User: The target is ribosome-binding factor A from Pseudomonadota.

Target sequence: MMAQSLEDVISGIVKARFADAEIEDITYESDFDSDGDPILRITVVFASELAAVDPHKLAGLVRHVRPSLNERREARFPIFRFVSKRDNDRMRHEAA

Starting nanobody, numbered sequentially along the chain: DVQLQESGGGSVQAGGSLTLSCTASGLSFGPYLMGWYRQAPGKERELIATISDSGYTHYKDSVQGRFIITRDNTGDNTKSTVTLQMNRLKPEDTAVYYCNTLDLENLKFTWGQGTRVTVSS

A model of the two together, with the target as the first chain:
């Protein structure tokens, strides 16, 4: 059987952490920080407004994900971005 | 760094009202979640009200309909004032109330020092 991809593993962790919220989308982008170190940018789009999401779950999500990244020897550091669908749609329109 | 200053705490009889205020300064231009937590003696700190930059709010069930969170940003966006109007107070609302911000770009919390609210039966 095929091993789970990193994105499948992260998506599972994120969905489990936010089981009481509806996640519209999770996107992944490889990038570099200002020092040139590799990052994995993970954008979690909530169907609801962010005021309704537990802030501690937002701030602490990286601690739930890093063990899986370390086990896979992932060199990119995870950077989480959280947005509502409404705000995400607005930002994508303005960037286009 | 973000600095938070709470005010408005005190003692009140059950059924009364209090208004808490929190002035946040040193904000960057990114989005913040702001809110109020409380901690009763011997209990864990609990989130009771949250407000976004866009003005959307969320309340813990036990305060819904009694507490009102509002937010007013200054024109330079480096300061914000968050207010918690607490109505129909009950003895179980007795706690230290903490103002809080979450920087949604850095995912960093900042906490106020807390303001004590005592509701006498």
């Amino acid at each position: 059987m095929m091993a789970q991809s990193l994105e499948d593993v992260i998506s599972g962790i994120v969905k489990a952490r936010f089981a009481d919220a509806e996640i519209e989308d999770i996107t992944y982008e490889s990038d570099f920080d200002s020092d040139g170190d590799p990052i994995l940018r993970i954008t979690v789009v909530f169907a609801s407004e962010l005021a309704a999401v537990d802030p501690h779950k937002l701030a602490g999500l990286v601690r739930h994900v890093r063990p899986s990244l370390n086990e896979r020897r992932e060199a990119r550091f995870p950077i989480f971005r959280f947005v509502s669908k409404r705000d995400n749609d607005r930002m994508r329109h303005e960037a286009a | 760094d973000v600095q938070l200053q709470e005010s408005g705490g005190g003692s009140v009889q059950a059924g009364g009202s209090l208004t808490l205020s929190c002035t946040a300064s040193g904000l960057s231009f990114g989005p913040y979640l702001m809110g109020w937590y409380r901690q009763a003696p011997g209990k864990e700190r609990e989130l009771i009200a949250t407000i976004s930059d866009s003005g959307y709010t969320h309340y813990k069930d036990s305060v819904q309909g009694r507490f009102i969170i509002t937010r007013d940003n200054t024109g330079d966006n480096t300061k914000s004032t968050v207010t918690l109007q607490m109505n129909r107070l009950k003895p179980e609302d007795t706690a230290v109330y903490y103002c809080n911000t979450l920087d949604l770009e850095n995912l960093k919390f900042t906490w106020g020092q807390g303001t004590r609210v005592t509701v006498s039966s």

Reply: All structures and effects described here are computed predictions, not measurements.

User: Does the F109→Y variant lose affinity for the target?

Reply: Yes, predicted affinity falls sharply. In the binder's CDR3, F109 rests against target P55, H56 and A59. Tyrosine keeps these contacts and adds a hydrogen bond to the H56 backbone, while binder T50 and L102 also gain contacts. None of this explains the loss, though partly burying a hydroxyl may be costly.

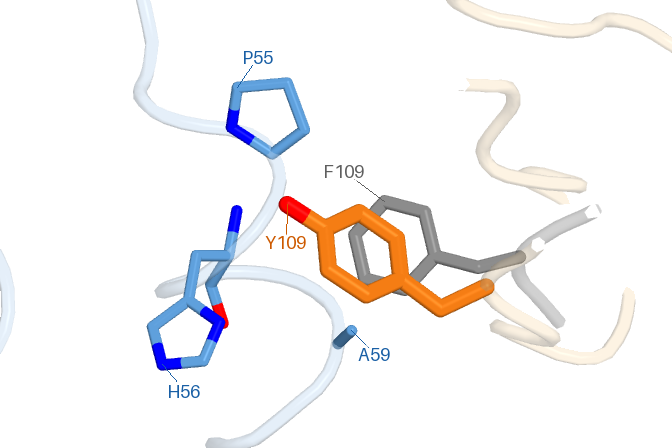
F109→Y beside target P55, H56 and A59, with the old side chain gray, the new one orange and target residues blue. These views use one predicted model apiece and draw its polar contacts as dashes; some don't hold up in repeat predictions, and the text doesn't count them.

User: Should the L104→F variant be considered a downgrade from the current lead?

Reply: Yes, a large predicted downgrade. Binder L104, in CDR3, only grazes target L50 and L58, yet with phenylalanine the complex cannot be placed reliably. The rigid ring may not fit where leucine does.

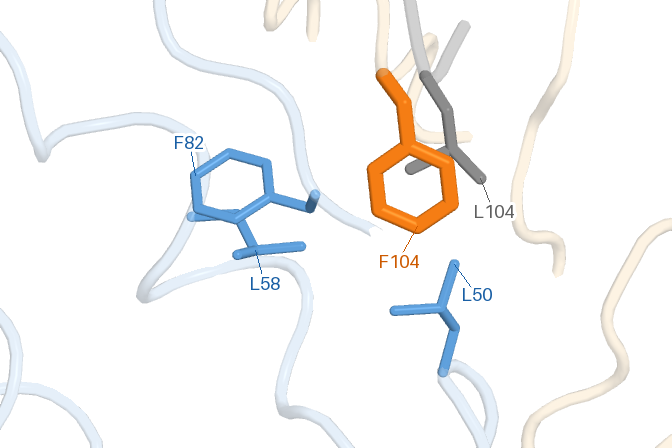
L104→F near target L50, L58 and F82.

User: Do L107→I and F109→M together make this a weaker binder?

Reply: Not weaker, just about equivalent in the prediction. In CDR3, isoleucine keeps the contact with target F82 and adds A59, while methionine covers the same P55, H56 and A59 patch as phenylalanine. Binder framework residues Y37 and L47 also reach target D54. These hydrophobic replacements seem tolerated as a pair, but the starting design remains the current lead.

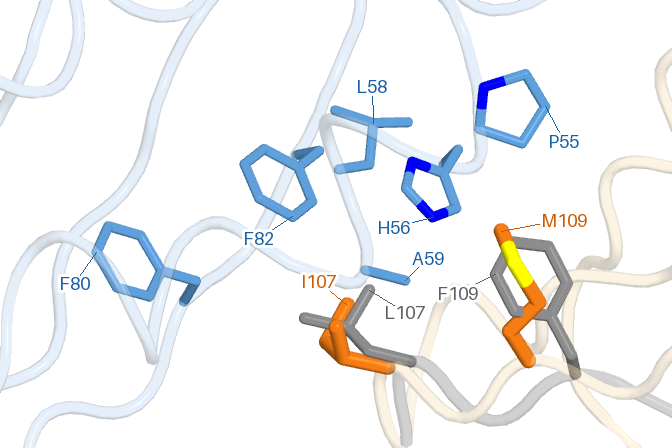
L107→I and F109→M with target P55, H56, A59 and F82.

User: Does the L33→Q variant lose affinity?

Reply: Yes, a great deal is predicted to go. Binder L33, in CDR1, lies against target L50, and glutamine leaves no dependable binding pose. A polar amide is probably a poor partner for this nonpolar surface.

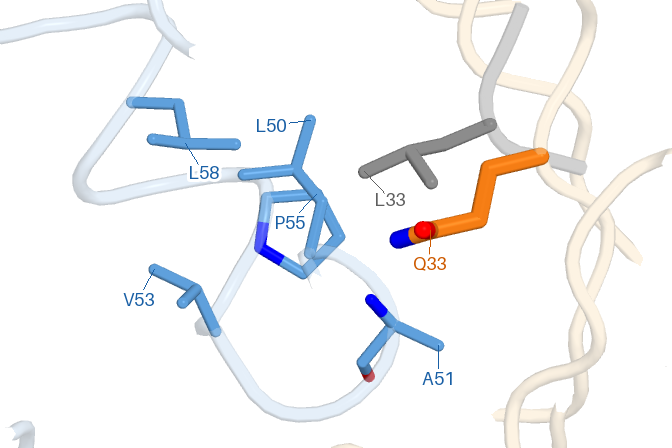
L33→Q near target L50, A51 and P55.

User: Is the L104→T variant a downgrade?

Reply: Yes, a steep predicted downgrade. The binder's light contact with target L50 and L58 gives way to an uncertain pose. Since both a larger ring and a smaller, more polar side chain fare badly, leucine's particular shape seems to matter.

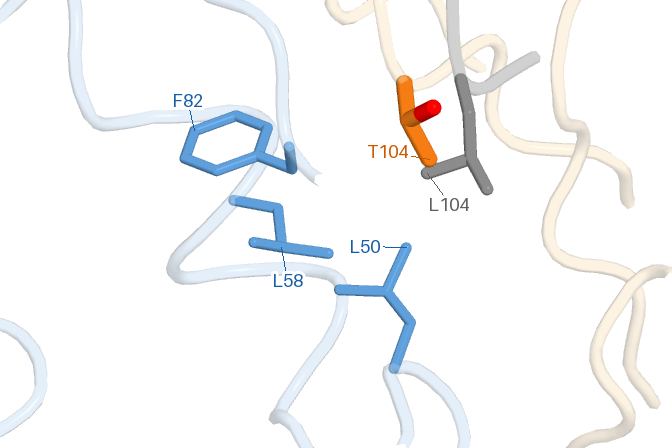
L104→T near target L50, L58 and F82.

User: Does T57→S weaken binding?

Reply: No, binding is predicted to be stronger. This CDR2 residue just brushes target A51 with or without threonine's methyl group, so the contacts do not explain the gain. The variant becomes the current lead.

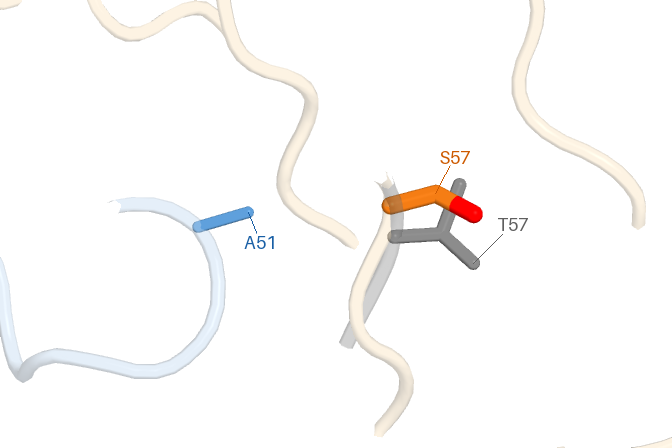
T57→S beside target A51.

User: Does the D53→Y variant lose affinity?

Reply: No, it gains predicted affinity. Binder D53, in CDR2, has no consistent target contact, whereas tyrosine lies against the helical residues D87, R90 and M91 and hydrogen bonds to E94. Binder F29 and P31 also meet M91, and binder T50 bonds to the backbone of target A51. The ring likely provides useful packing while removing a negative charge near acidic target residues. This mutation joins T57→S in the current lead.

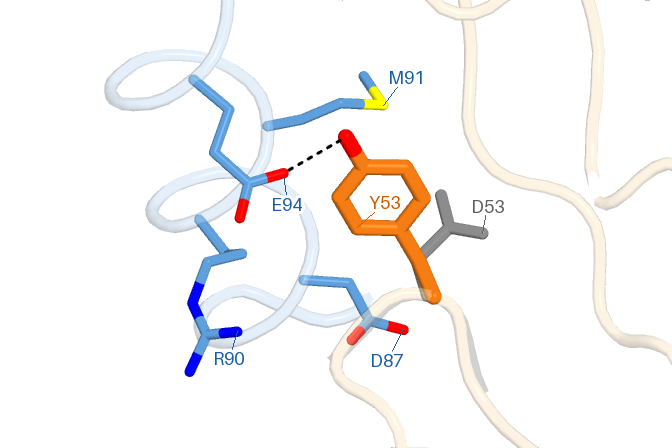
D53→Y with target D87, R90, M91 and E94, the old binder overlaid on the new pose.

User: Should the S28→T variant count as a downgrade?

Reply: No, essentially a lateral move in the prediction. Neither side chain makes lasting contact with the target from this CDR1 position, so the extra methyl probably has little to affect. The current lead keeps serine.

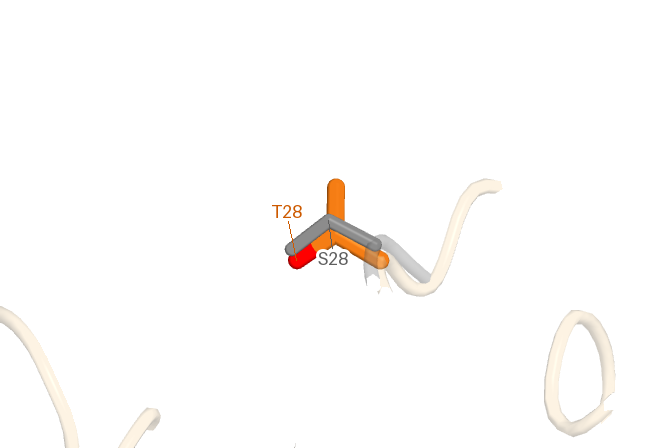
S28→T, with no target residue close enough to be drawn.

User: Does S52→K make this a weaker binder?

Reply: Yes, far weaker by prediction. Binder S52, in CDR2, lightly touches target E49, A51 and D87. Lysine might seem suited to those acidic neighbors, but no convincing pose emerges, suggesting too little room for a long side chain.

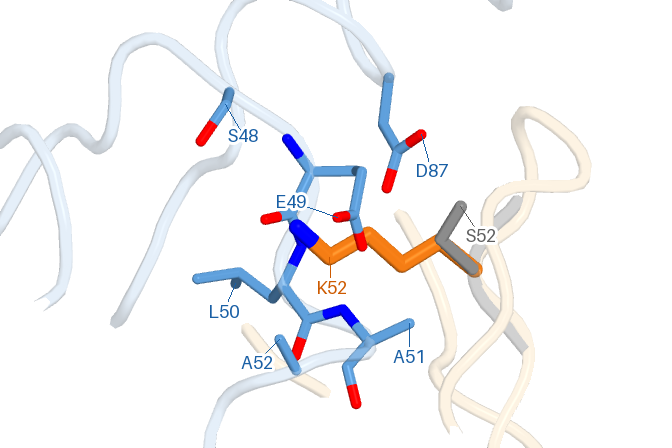
S52→K overlaid on the earlier design's pose, near target E49, A51 and D87.

User: Does the E105→A variant lose affinity?

Reply: No, predicted affinity is roughly preserved. Binder E105, in CDR3, forms a salt bridge with target R81. Alanine only skims F80 and R81, while binder S52 settles against target E49. The salt bridge may contribute little, as is common when charges can interact with water instead. The current lead retains E105.

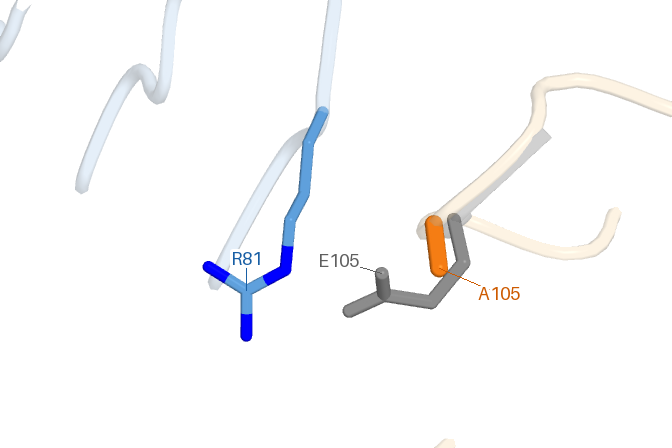
E105→A beside target R81.

User: Is the variant with T50→W and Y56→H a downgrade?

Reply: Yes, a major predicted downgrade. In CDR2, tryptophan keeps threonine's contacts with target A51 and P55, including the hydrogen bond, and adds D54. Histidine stays against target E49, bonds to it through its own backbone and adds A51. However, binder L104 loses its packing against target F82. The pair may shift the binder at CDR3's expense, but neither mutation can be singled out.

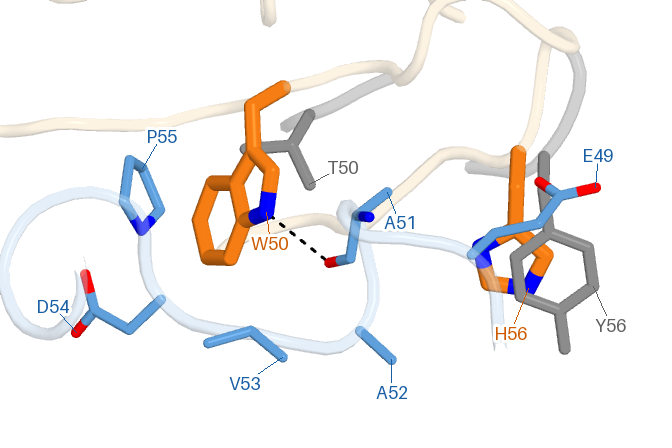
T50→W and Y56→H with target E49, A51, D54 and P55.

User: Do F29→W and L104→W together weaken binding?

Reply: Yes, predicted binding is much weaker. In the current lead, binder F29 touches target M91, while binder L104 nestles against target L50 and F82 and makes a backbone-to-backbone hydrogen bond with F82. With both tryptophans, the pose is unresolved. Trouble at 104 would fit the earlier variants, though F29→W may also contribute.

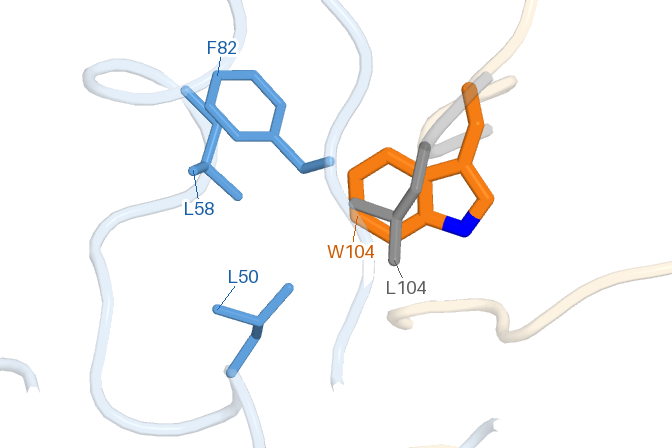
L104→W overlaid on the earlier design's pose, near target L50, L58 and F82.

User: Does the variant with F29→G and P31→S lose affinity?

Reply: No, predicted affinity rises. Both CDR1 residues go from packing against target M91 to merely grazing it, with serine also brushing D87. Binder S52 gains contact with target E49, and binder Y53 loses its hydrogen bond to target E94. The contacts offer no clear explanation, though a more flexible loop may let the binder settle better. Both mutations enter the current lead, their separate effects unknown.

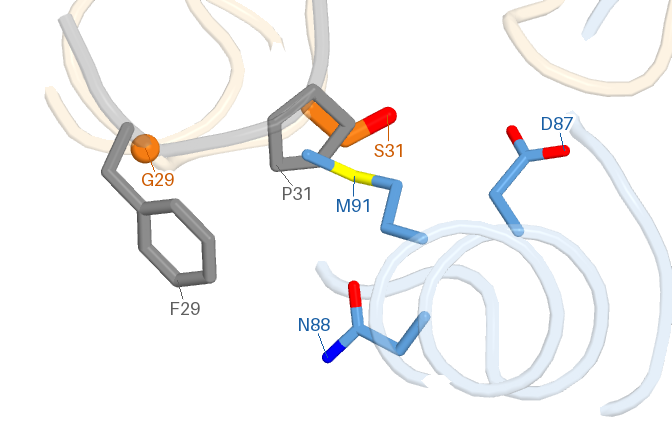
F29→G and P31→S near target D87, N88 and M91.

User: Is the S52→M variant a downgrade?

Reply: Yes, a severe one in the prediction. Methionine trades serine's contact with target E49 for L50 and A51, and binder L33 and Y56 also reach A51. But binder Y53 comes away from target D87 and R90, and binder T50 from target P55. As with lysine, length seems to be the problem, here disturbing neighboring contacts.

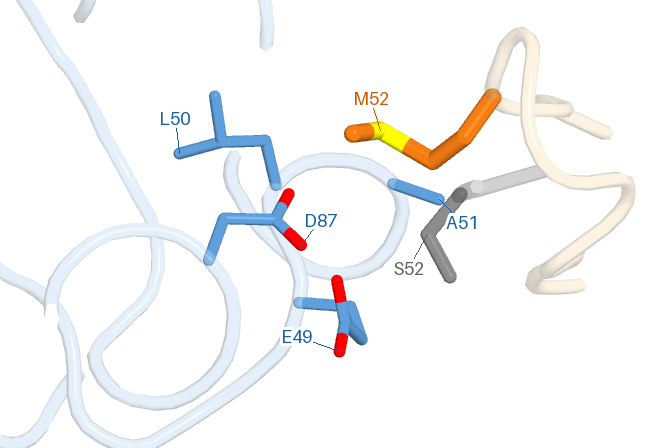
S52→M among target E49, L50, A51 and D87.

User: Do S52→Y and S54→W make this a weaker binder?

Reply: Yes, it is expected to be far weaker. In CDR2, S52 sits against target E49, and S54 hydrogen bonds to target D87 through both backbone and side chain. The double variant has no trustworthy pose. Crowding at 52 would fit the earlier results, and tryptophan removes the hydroxyl at 54, but the effects cannot be separated.

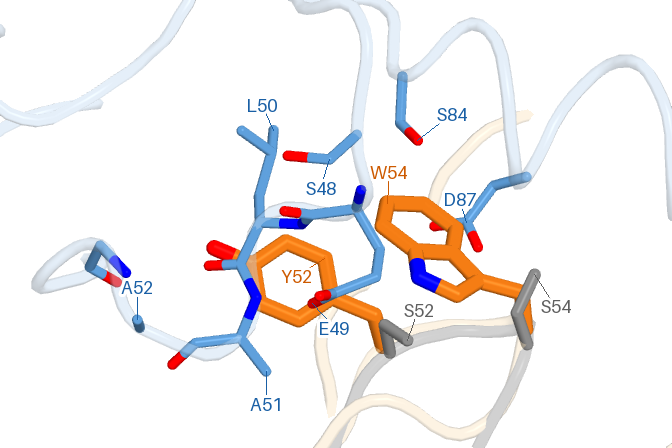
S52→Y and S54→W overlaid on the earlier design's pose, near target E49, A51 and D87.

User: Does the variant with L104→V and L107→K lose affinity?

Reply: Yes, the predicted loss is large, and the binder finds no reliable placement. In the current lead, these CDR3 leucines cover target L50, A59, F80 and F82. Valine shortens one and lysine brings a charge to the nonpolar patch, so either could be responsible.

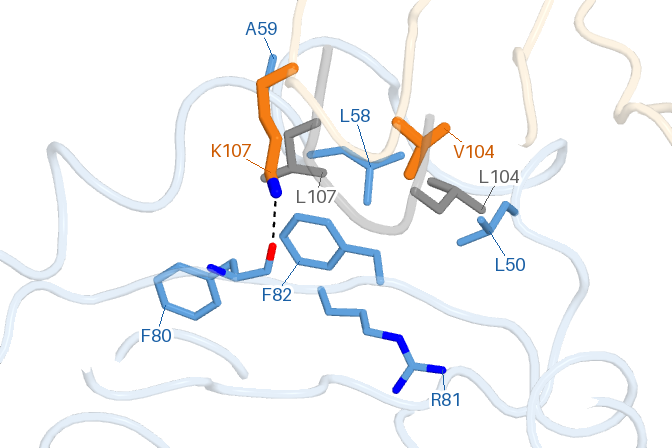
L104→V and L107→K near target L50, A59, F80 and F82.

User: Is the variant with E105→Q and F109→L a downgrade?

Reply: Yes, a large predicted downgrade. Glutamine loses the salt bridge and all steady target contact, while leucine still meets target P55, H56 and A59. Binder Y37 shifts its hydrogen bonding from the side chain of target H56 to its backbone and D54, and binder L47 reaches D54. Binder S52 and Y53 lose target E49 and D87, respectively. Alanine's tolerance at 105 casts suspicion on F109→L, but no variant isolates it.

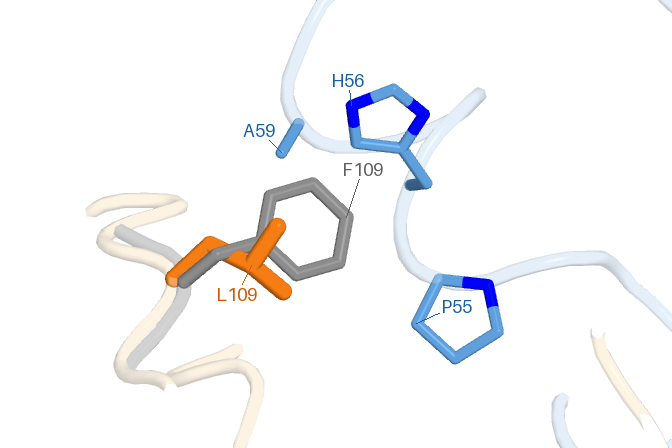
F109→L with target P55, H56 and A59, the old binder overlaid on the new pose.

User: Which design is best overall?

Reply: The one carrying T57→S, D53→Y, F29→G and P31→S. It is predicted to bind far better than the starting design, with a confidently modelled interface.

Final sequence: DVQLQESGGGSVQAGGSLTLSCTASGLSGGSYLMGWYRQAPGKERELIATISYSGYSHYKDSVQGRFIITRDNTGDNTKSTVTLQMNRLKPEDTAVYYCNTLDLENLKFTWGQGTRVTVSS

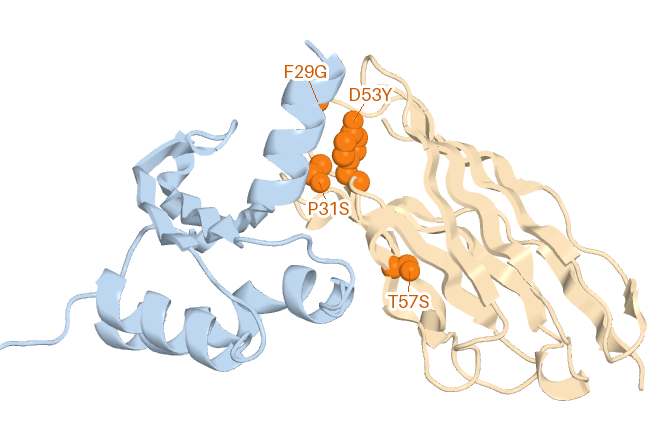
The final complex, with the target pale blue, the binder pale orange and side chains that differ from the start as orange spheres.

User: What does this target want from a binder?

Reply: The predictions favor hydrophobic cover for target L50, P55, L58, A59, F80 and F82, supplied by binder L33, L47, L102, L104, L107 and F109. Leucine is preferred at 104, where every variant with a replacement fares much worse. Isoleucine at 107 with methionine at 109 is tolerated. Binder Y37 adds a hydrogen bond to target H56.

In CDR2, they favor tyrosine at 53 against target D87, R90 and M91, flanked by a small S52 beside target E49 and an S54 that hydrogen bonds to D87. T50, Y56 and H58 line the target's E49 to A52 loop. Serine is preferred at 57, as is the pairing of G29 and S31 in CDR1, while the salt bridge from E105 appears dispensable.

They argue against long or bulky side chains at 52, glutamine at 33, tyrosine at 109 and, less certainly, a charge at 107. Added contacts alone do not ensure a predicted gain, particularly when existing packing is lost elsewhere.